User: The target is a dihydroneopterin aldolase/epimerase domain-containing protein from an Alphaproteobacteria bacterium.

Target sequence: MSESSPNSVERRNLISAHANTSMAVDFVTTFSGQISHSNGPEIATIKIDVRYVPDKLVMDMTPLPDYLMRLNDLAHYPLEKLAGVILEDLSNELVPRWLHVTAAIGDSANPICHSVSFEDRQPNWDNPTLLARLTSI

Starting nanobody, numbered sequentially along the chain: QVQLQESGGGLVQAGGSLRLSCAASGSISARYSMTWYRQAPGKQREWVATMYSLGFTEYASSVEGRFTLSRDNAKNTVYLQMNSLKPEDTAVYYCNLAQAGVDYWGQGTQVTVSS

Computed backbone of the complex, before any changes:
């Protein structure tokens, strides 16, 4: 019997959430994490930064390390694909009003830094005053 | 609620091809993914492939290079083109749509590959 590869449903099941009790207010939740990329003998760090405005659901942070561990299986992806997969996972499980995901690689020993950011939002939601006050990533 | 309808299964000889469809209807969010699974008799259900809303795909190693996903956004339908089929691919194929922490499943379509 062939072994199964890790799959998107298993990864998304590591994302849990609870009800947003402050649905009348737009607020921004931010979290950061990192995963390791092995490129031959070198190990590089990919930094993941996420911001979102909850709708009905707020992410539980306790299982987040397990989700990040599972993302290591995808650490060989082009950075654009990795960031897009994270965006899709969070969008599907949280259905936020607004979501922003950044994946970045590079350190002080490397002359090249590379980052990719995706943004998505619900079609009928806008809050330019809130978004204007966010720091740049 | 979301309803999923799989179609396109059948009997085919080894080395042949089939194209499966998964059509979604109902209250579908702006962002979702569709995933194909399969279950052979007496086996656990196994992941086959995922199509993300942005067009990224993932495949199980057992099918990569032989199976190809595509999507028609106007019809909310994802297709699984299965080439170079092997008897080991014999299974009921199910599609899954996940949104807002809820998984929806179709009824399945039988694929039988004769040696």
């Amino acid at each position: 019997m062939s072994e199964s590869s890790p799959n998107s449903v298993e990864r998304r099941n590591l994302i849990s959430a609870h009800a947003n009790t402050s649905m009348a207010v737009d607020f921004v939740t931010t979290f950061s994490g990192q995963i390791s990329h092995s490129n031959g003998p070198e190990i590089a760090t990919i930094k993941i930064d996420v911001r979102y405005v909850p709708d009905k659901l707020v992410m539980d942070m306790t299982p987040l390390p397990d989700y990040l561990m599972r993302l290591n299986d995808l650490a060989h992806y082009p950075l654009e694909k990795l960031a897009g997969v994270i965006l899709e996972d969070l969008s599907n499980e949280l259905v936020p009003r607004w979501l922003h995901v950044t994946a970045a690689i590079g350190d002080s020993a490397n002359p090249i830094c590379h980052s990719v950011s995706f943004e998505d939002r619900q079609p009928n939601w806008d809050n330019p005053t809130l978004l204007a006050r966010l720091t740049s990533i | 609620q979301v309803q999923l309808q799989e179609s396109g299964g059948g009997l085919v000889q080894a080395g042949g091809s089939l194209r499966l469809s998964c059509a979604a209807s109902g209250s579908i969010s702006a962002r979702y993914s569709m995933t194909w699974y399969r279950q052979a008799p007496g086996k656990q259900r196994e992941w086959v492939a995922t199509m993300y809303s942005l067009g990224f795909t993932e495949y199980a190693s057992s099918v990569e290079g032989r199976f190809t996903l595509s999507r028609d956004n106007a019809k909310n339908t994802v297709y699984l083109q299965m080439n170079s089929l092997k008897p080991e691919d014999t299974a009921v194929y199910y599609c899954n749509l996940a949104q807002a922490g809820v998984d929806y499943w179709g009824q399945g379509t039988q694929v039988t590959v004769s040696s």

All structures and binding outcomes here are predicted rather than measured.

What would you expect from A98->R, A100->G and G101->R in the binder's CDR3?

Reply: Expect stronger binding, probably. A98 and G101 only graze the target, whereas both arginines form salt bridges with its E93. R101 also reaches target I15, S16 and A17, and G100 keeps the backbone hydrogen bond to target N92. Charge pairing plausibly helps, though no edit is isolated. This mutant becomes the template.

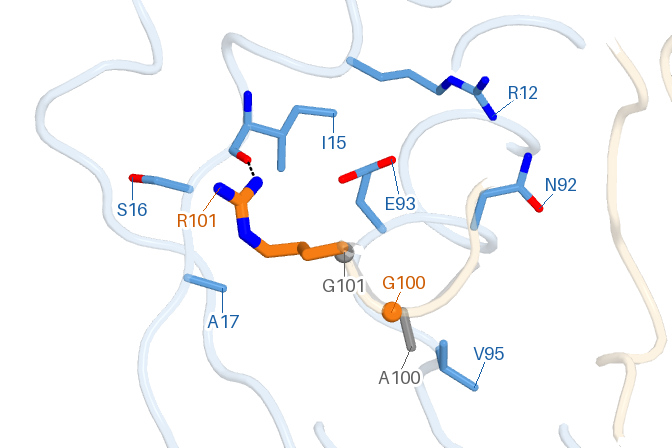
G101->R and A100->G near target I15, N92 and E93, with old side chains gray, new ones orange and target residues blue. Here and below, any dashes link polar atoms that lie close in one sampled model; some don't hold up in repeat predictions, and the text doesn't count them.

User: Do S33->A in CDR1 and R101->G leave binding intact?

Reply: Yes, predicted binding is essentially untouched. A33 gives up serine's hydrogen bonds to target E88 and N92, and G101 loses the salt bridge to target E93. The contacts do not explain why this costs so little. The template stays.

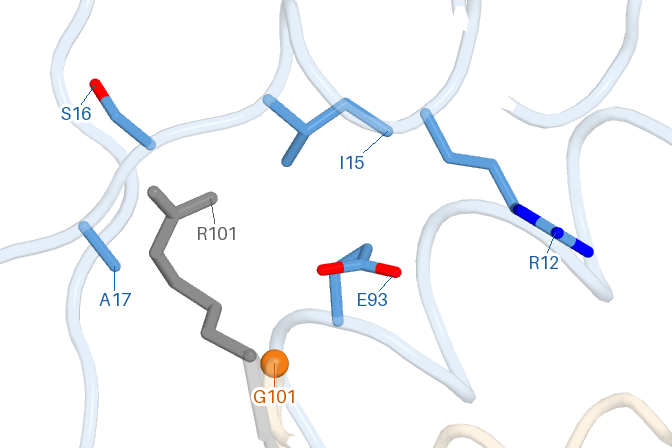
R101->G beside target I15, S16, A17 and E93.

User: Determine whether binding rises after E58->W in CDR2.

Reply: No, it is predicted to fall sharply. Binder E58 forms a salt bridge with target R11 and a hydrogen bond with target Y77. The mutant cannot be placed reliably, perhaps because a bulky, neutral ring cannot replace that carboxylate. The template keeps E58.

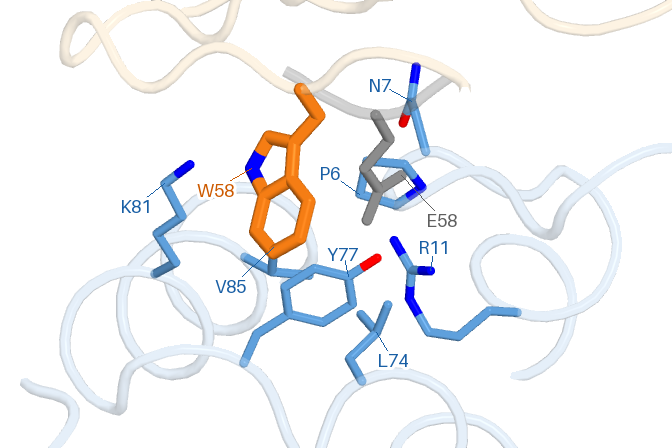
E58->W near target R11, Y77 and K81.

User: Would a mutant with Y32->N in CDR1 and R98->D be a stronger or weaker candidate?

Reply: Weaker, the prediction suggests. Binder position 32 makes little contact either way. D98 pairs with target R12 instead of E93, while binder S33 loses its hydrogen bonds to target E88 and N92. The new pairing may be a poor trade, but either edit could be responsible. Neither is kept.

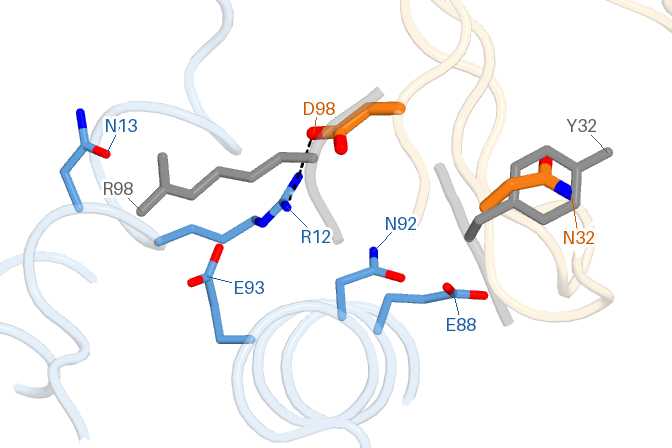
R98->D and Y32->N near target R12, E88, N92 and E93.

User: Do S29->H and M34->I in CDR1 make this a better binder?

Reply: Yes, as modelled. H29 rests against target V95, where serine has no lasting contact. Position 34 stays off the interface, so any effect there is presumably indirect. Binder R31 and S33 gain backbone hydrogen bonds to target N92, although S33's side chain loses its own. Both edits enter the template.

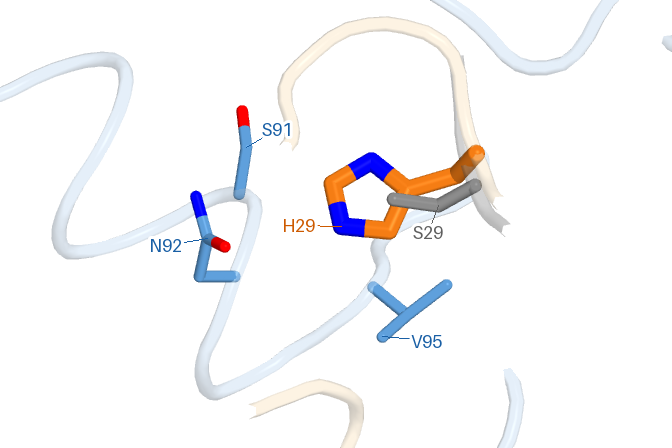
S29->H near target S91, N92 and V95.

User: What would you expect from R31->K in CDR1 with F56->T and E58->N in CDR2?

Reply: Expect much weaker binding, with no dependable pose. In the template, R31 and E58 pair with target D120 and R11, and F56 lies against target K81 and G84. Lysine keeps the charge with less reach, threonine lacks the ring, and asparagine is neutral. Any of these could matter, and all are dropped.

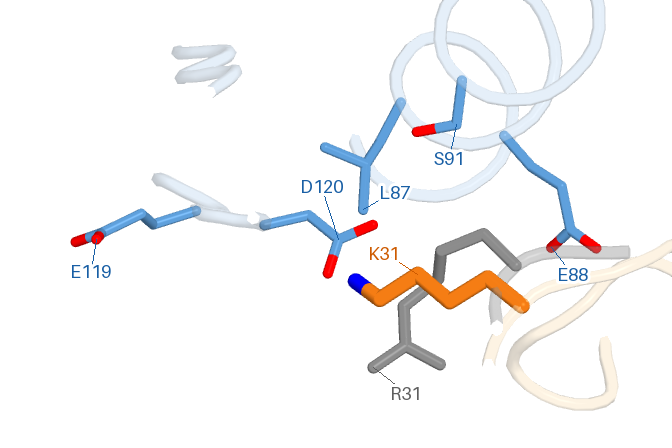
R31->K, with the mutant laid onto the earlier design's pose, near target E88, S91 and D120.

User: Do H29->A and S33->P leave binding intact?

Reply: No, they impair predicted binding. A29 loses contact with target V95. Binder S33 hydrogen-bonds to target R12, E88 and N92, whereas proline, lacking both a hydroxyl and a backbone NH, merely rests on N92. That lost bonding may contribute. The template is unchanged.

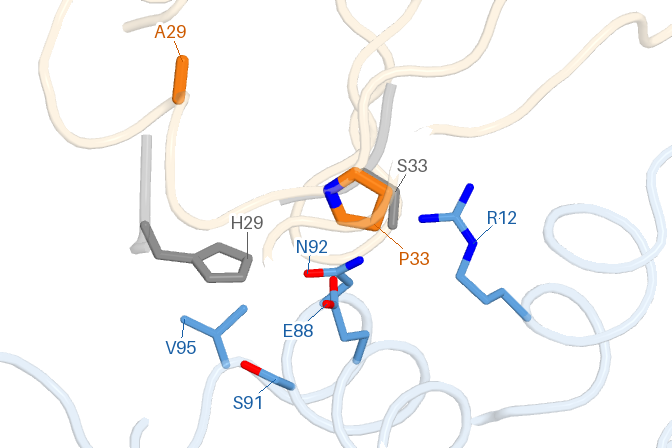
S33->P and H29->A near target R12, E88, N92 and V95.

User: Determine whether binding rises after F56->E.

Reply: No, computed binding falls. Glutamate gains a salt bridge with target K81 but loses the ring's contact with target G84. Glycine leaves a flat patch on that helix, and covering it may be worth more than an added charge pair. F56 stays.

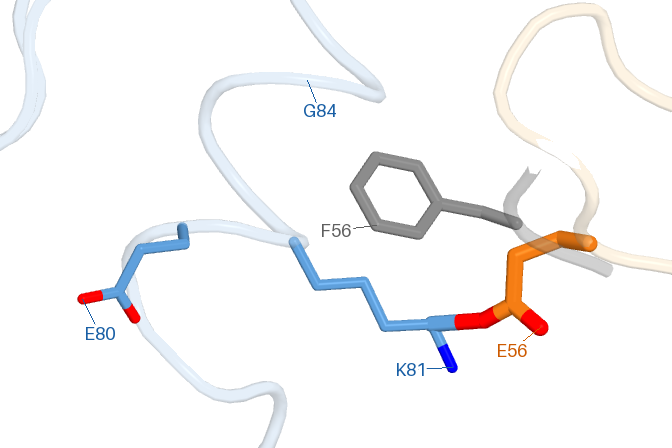
F56->E beside target E80, K81 and G84.

User: Would the R101->Y mutant be a stronger or weaker candidate?

Reply: Weaker, by prediction. Tyrosine keeps arginine's contacts with target I15, S16, L57 and E93 and adds a hydrogen bond to the backbone of A17, so the local contacts do not explain the drop. Elsewhere, binder R31 and S33 lose hydrogen bonds to target N92 and R12, respectively. R101 stays.

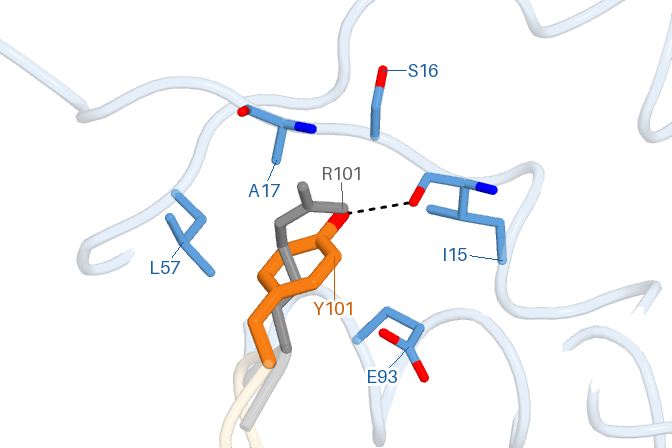
R101->Y among target I15, A17, L57 and E93.

User: Does A30->S in CDR1 make this a better binder?

Reply: Yes, it is predicted to. Neither residue holds a target contact, so the effect is probably indirect. Binder Y52 gains a hydrogen bond to target D89 and binder L54 engages target E88, while binder R31 and S33 shed some contacts. S30 joins the template.

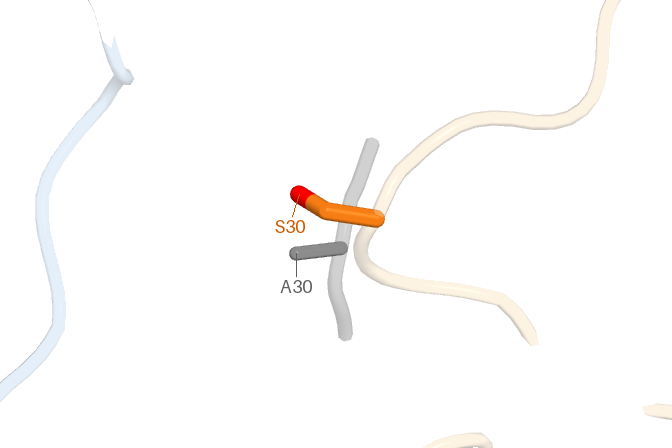
A30->S, with no target residue close enough to be drawn.

User: What would you expect from S33->A alone?

Reply: Expect far weaker binding. In this template serine only brushes the target, as does alanine, so direct contacts offer little explanation. Elsewhere, binder Y52 and R101 lose hydrogen bonds to target D89 and E93, respectively. The same edit is tolerated alongside R101->G in an earlier template, which suggests that context matters. S33 stays.

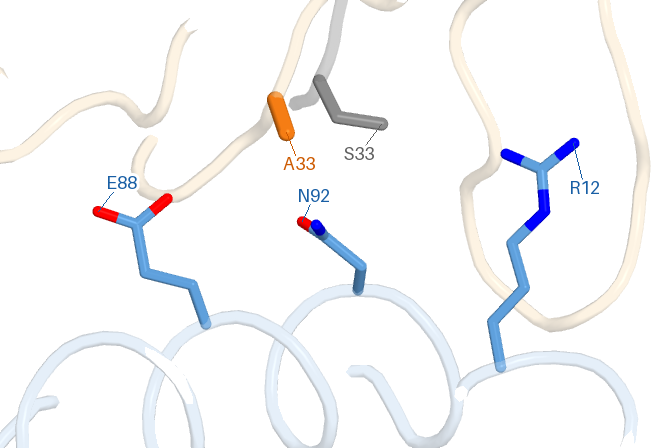
S33->A near target R12, E88 and N92.

User: Do S33->D and R98->W leave binding intact?

Reply: No, they severely impair modelled binding. Unlike serine, D33 forms a salt bridge with target R12, but it also puts negative charge near target E88. W98 hydrogen-bonds to target N92 and E93 but gives up the E93 salt bridge, and the binder shifts position. Both charge changes may hurt. Neither edit is kept.

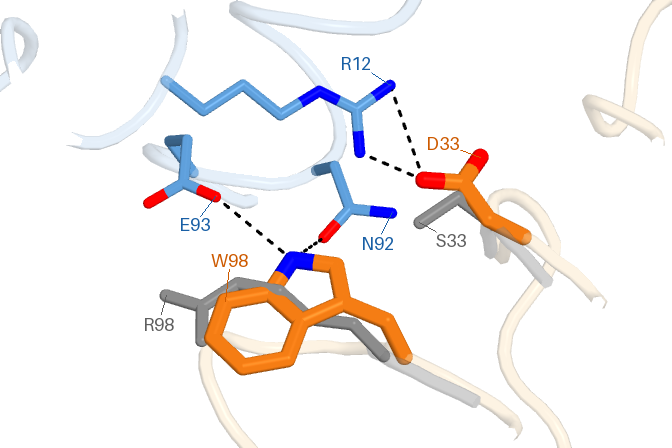
R98->W and S33->D near target R12, N92 and E93.

User: Determine whether binding rises after L54->G in CDR2 with R98->W and R101->G.

Reply: No, predicted binding falls steeply, and the mutant's placement is uncertain. The edits remove the leucine lying against target E88 and both arginines paired with target E93. Weakening these areas together could explain it. The template stands.

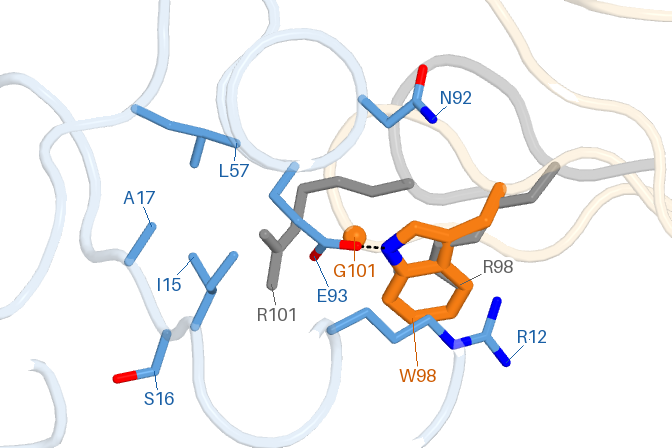
R98->W and R101->G near target R12, N92 and E93.

User: Would a mutant with H29->A and L54->M be a stronger or weaker candidate?

Reply: Stronger, the prediction suggests. H29 has no lasting contact in this template, and neither does alanine. M54 trades leucine's contacts with target E88 for packing against G84 and F118, which may suit its flexible, nonpolar chain. Binder R31 also gains a hydrogen bond to the backbone of target R121. The edits share the credit, and both enter the template.

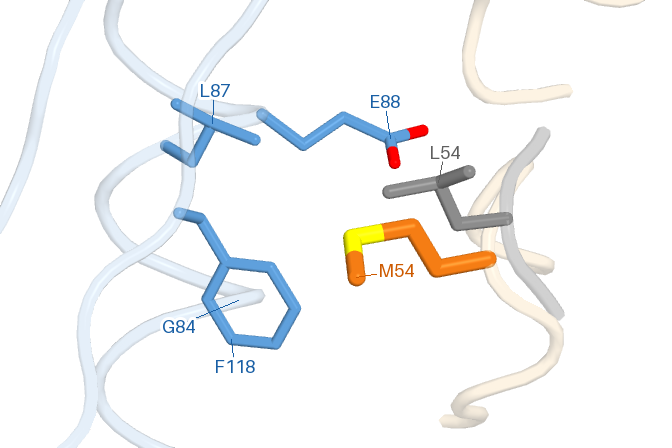
L54->M near target G84, E88 and F118.

User: Do Y32->L and T35->Y in CDR1, with G100->N, make this a better binder?

Reply: No, a far worse one, as computed. L32 loses tyrosine's packing against target N92, and Y35, like threonine, makes little contact. N100 meets target V95 but loses the backbone hydrogen bond to N92. The binder moves, possibly to accommodate the larger residues at 35 and 100. None is kept.

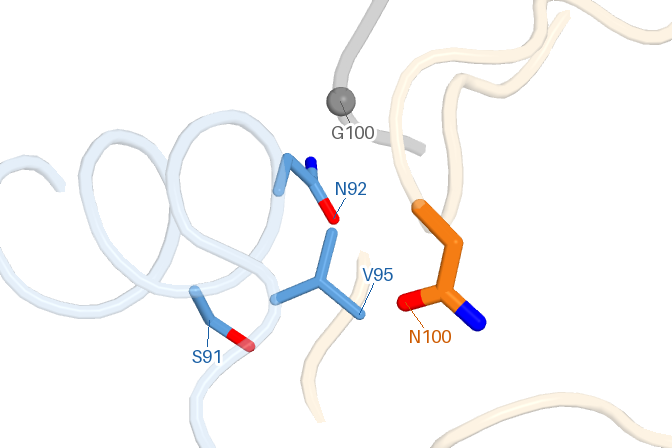
G100->N, with the old binder laid onto the new pose, near target S91, N92 and V95.

User: What would you expect from S33->P, M54->L and R101->G?

Reply: Expect much weaker binding. Proline again removes serine's hydrogen bonds to target R12, E88 and N92, and G101 loses contact with target L57. L54 still reaches target G84 and F118, which points tentatively to the other edits. The template stays.

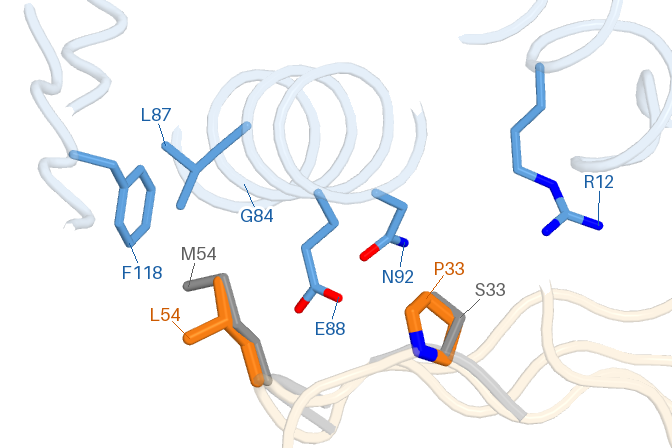
M54->L and S33->P near target G84, E88, N92 and F118.

User: Which design is best overall, and what does this target want from a binder?

Reply: The best is the current template, predicted to bind far better than the start. It carries S29->A, A30->S, M34->I, L54->M, A98->R, A100->G and G101->R.

Final sequence: QVQLQESGGGLVQAGGSLRLSCAASGSIASRYSITWYRQAPGKQREWVATMYSMGFTEYASSVEGRFTLSRDNAKNTVYLQMNSLKPEDTAVYYCNLRQGRVDYWGQGTQVTVSS

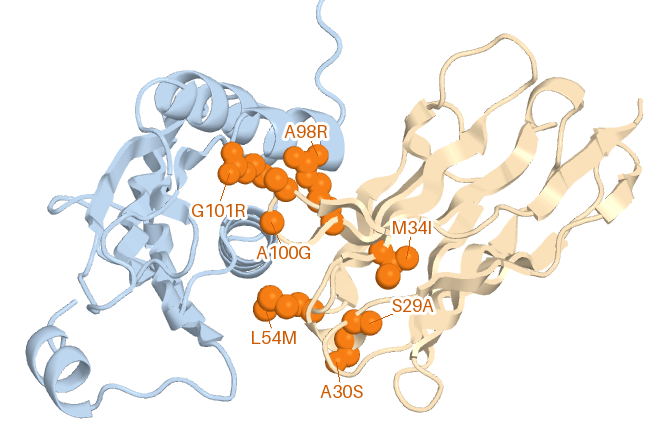
The whole final complex, with the target pale blue, the binder pale orange and side chains that differ from the start as orange spheres.

The predictions favor complementary charges: binder E58 against target R11, R98 against target E93, and R31 against target D120. Of these, only E58 is edited alone. At binder 101 they prefer arginine to tyrosine, though its contacts vary.

Along the target helix from K81 to E93, they favor nonpolar packing by binder F56 and probably M54 around target G84. Further along, they favor a small, polar S33 near target E88 and N92, and a small residue at binder 100 whose backbone bonds to N92. Binder S30 appears to help indirectly. The unedited binder residues Y37, W47 and T50 cover target N7 to V9, while Y52 and S53 hydrogen-bond to target R11 and E88.

The predictions argue against tryptophan at binder 58, glutamate at 56 and, depending on the template, alanine at 33. Mutants with proline or aspartate at 33, or aspartate or tryptophan at 98, also fare poorly, though always alongside other edits. A new salt bridge is not enough to improve predicted binding when useful packing or hydrogen bonds are lost with it.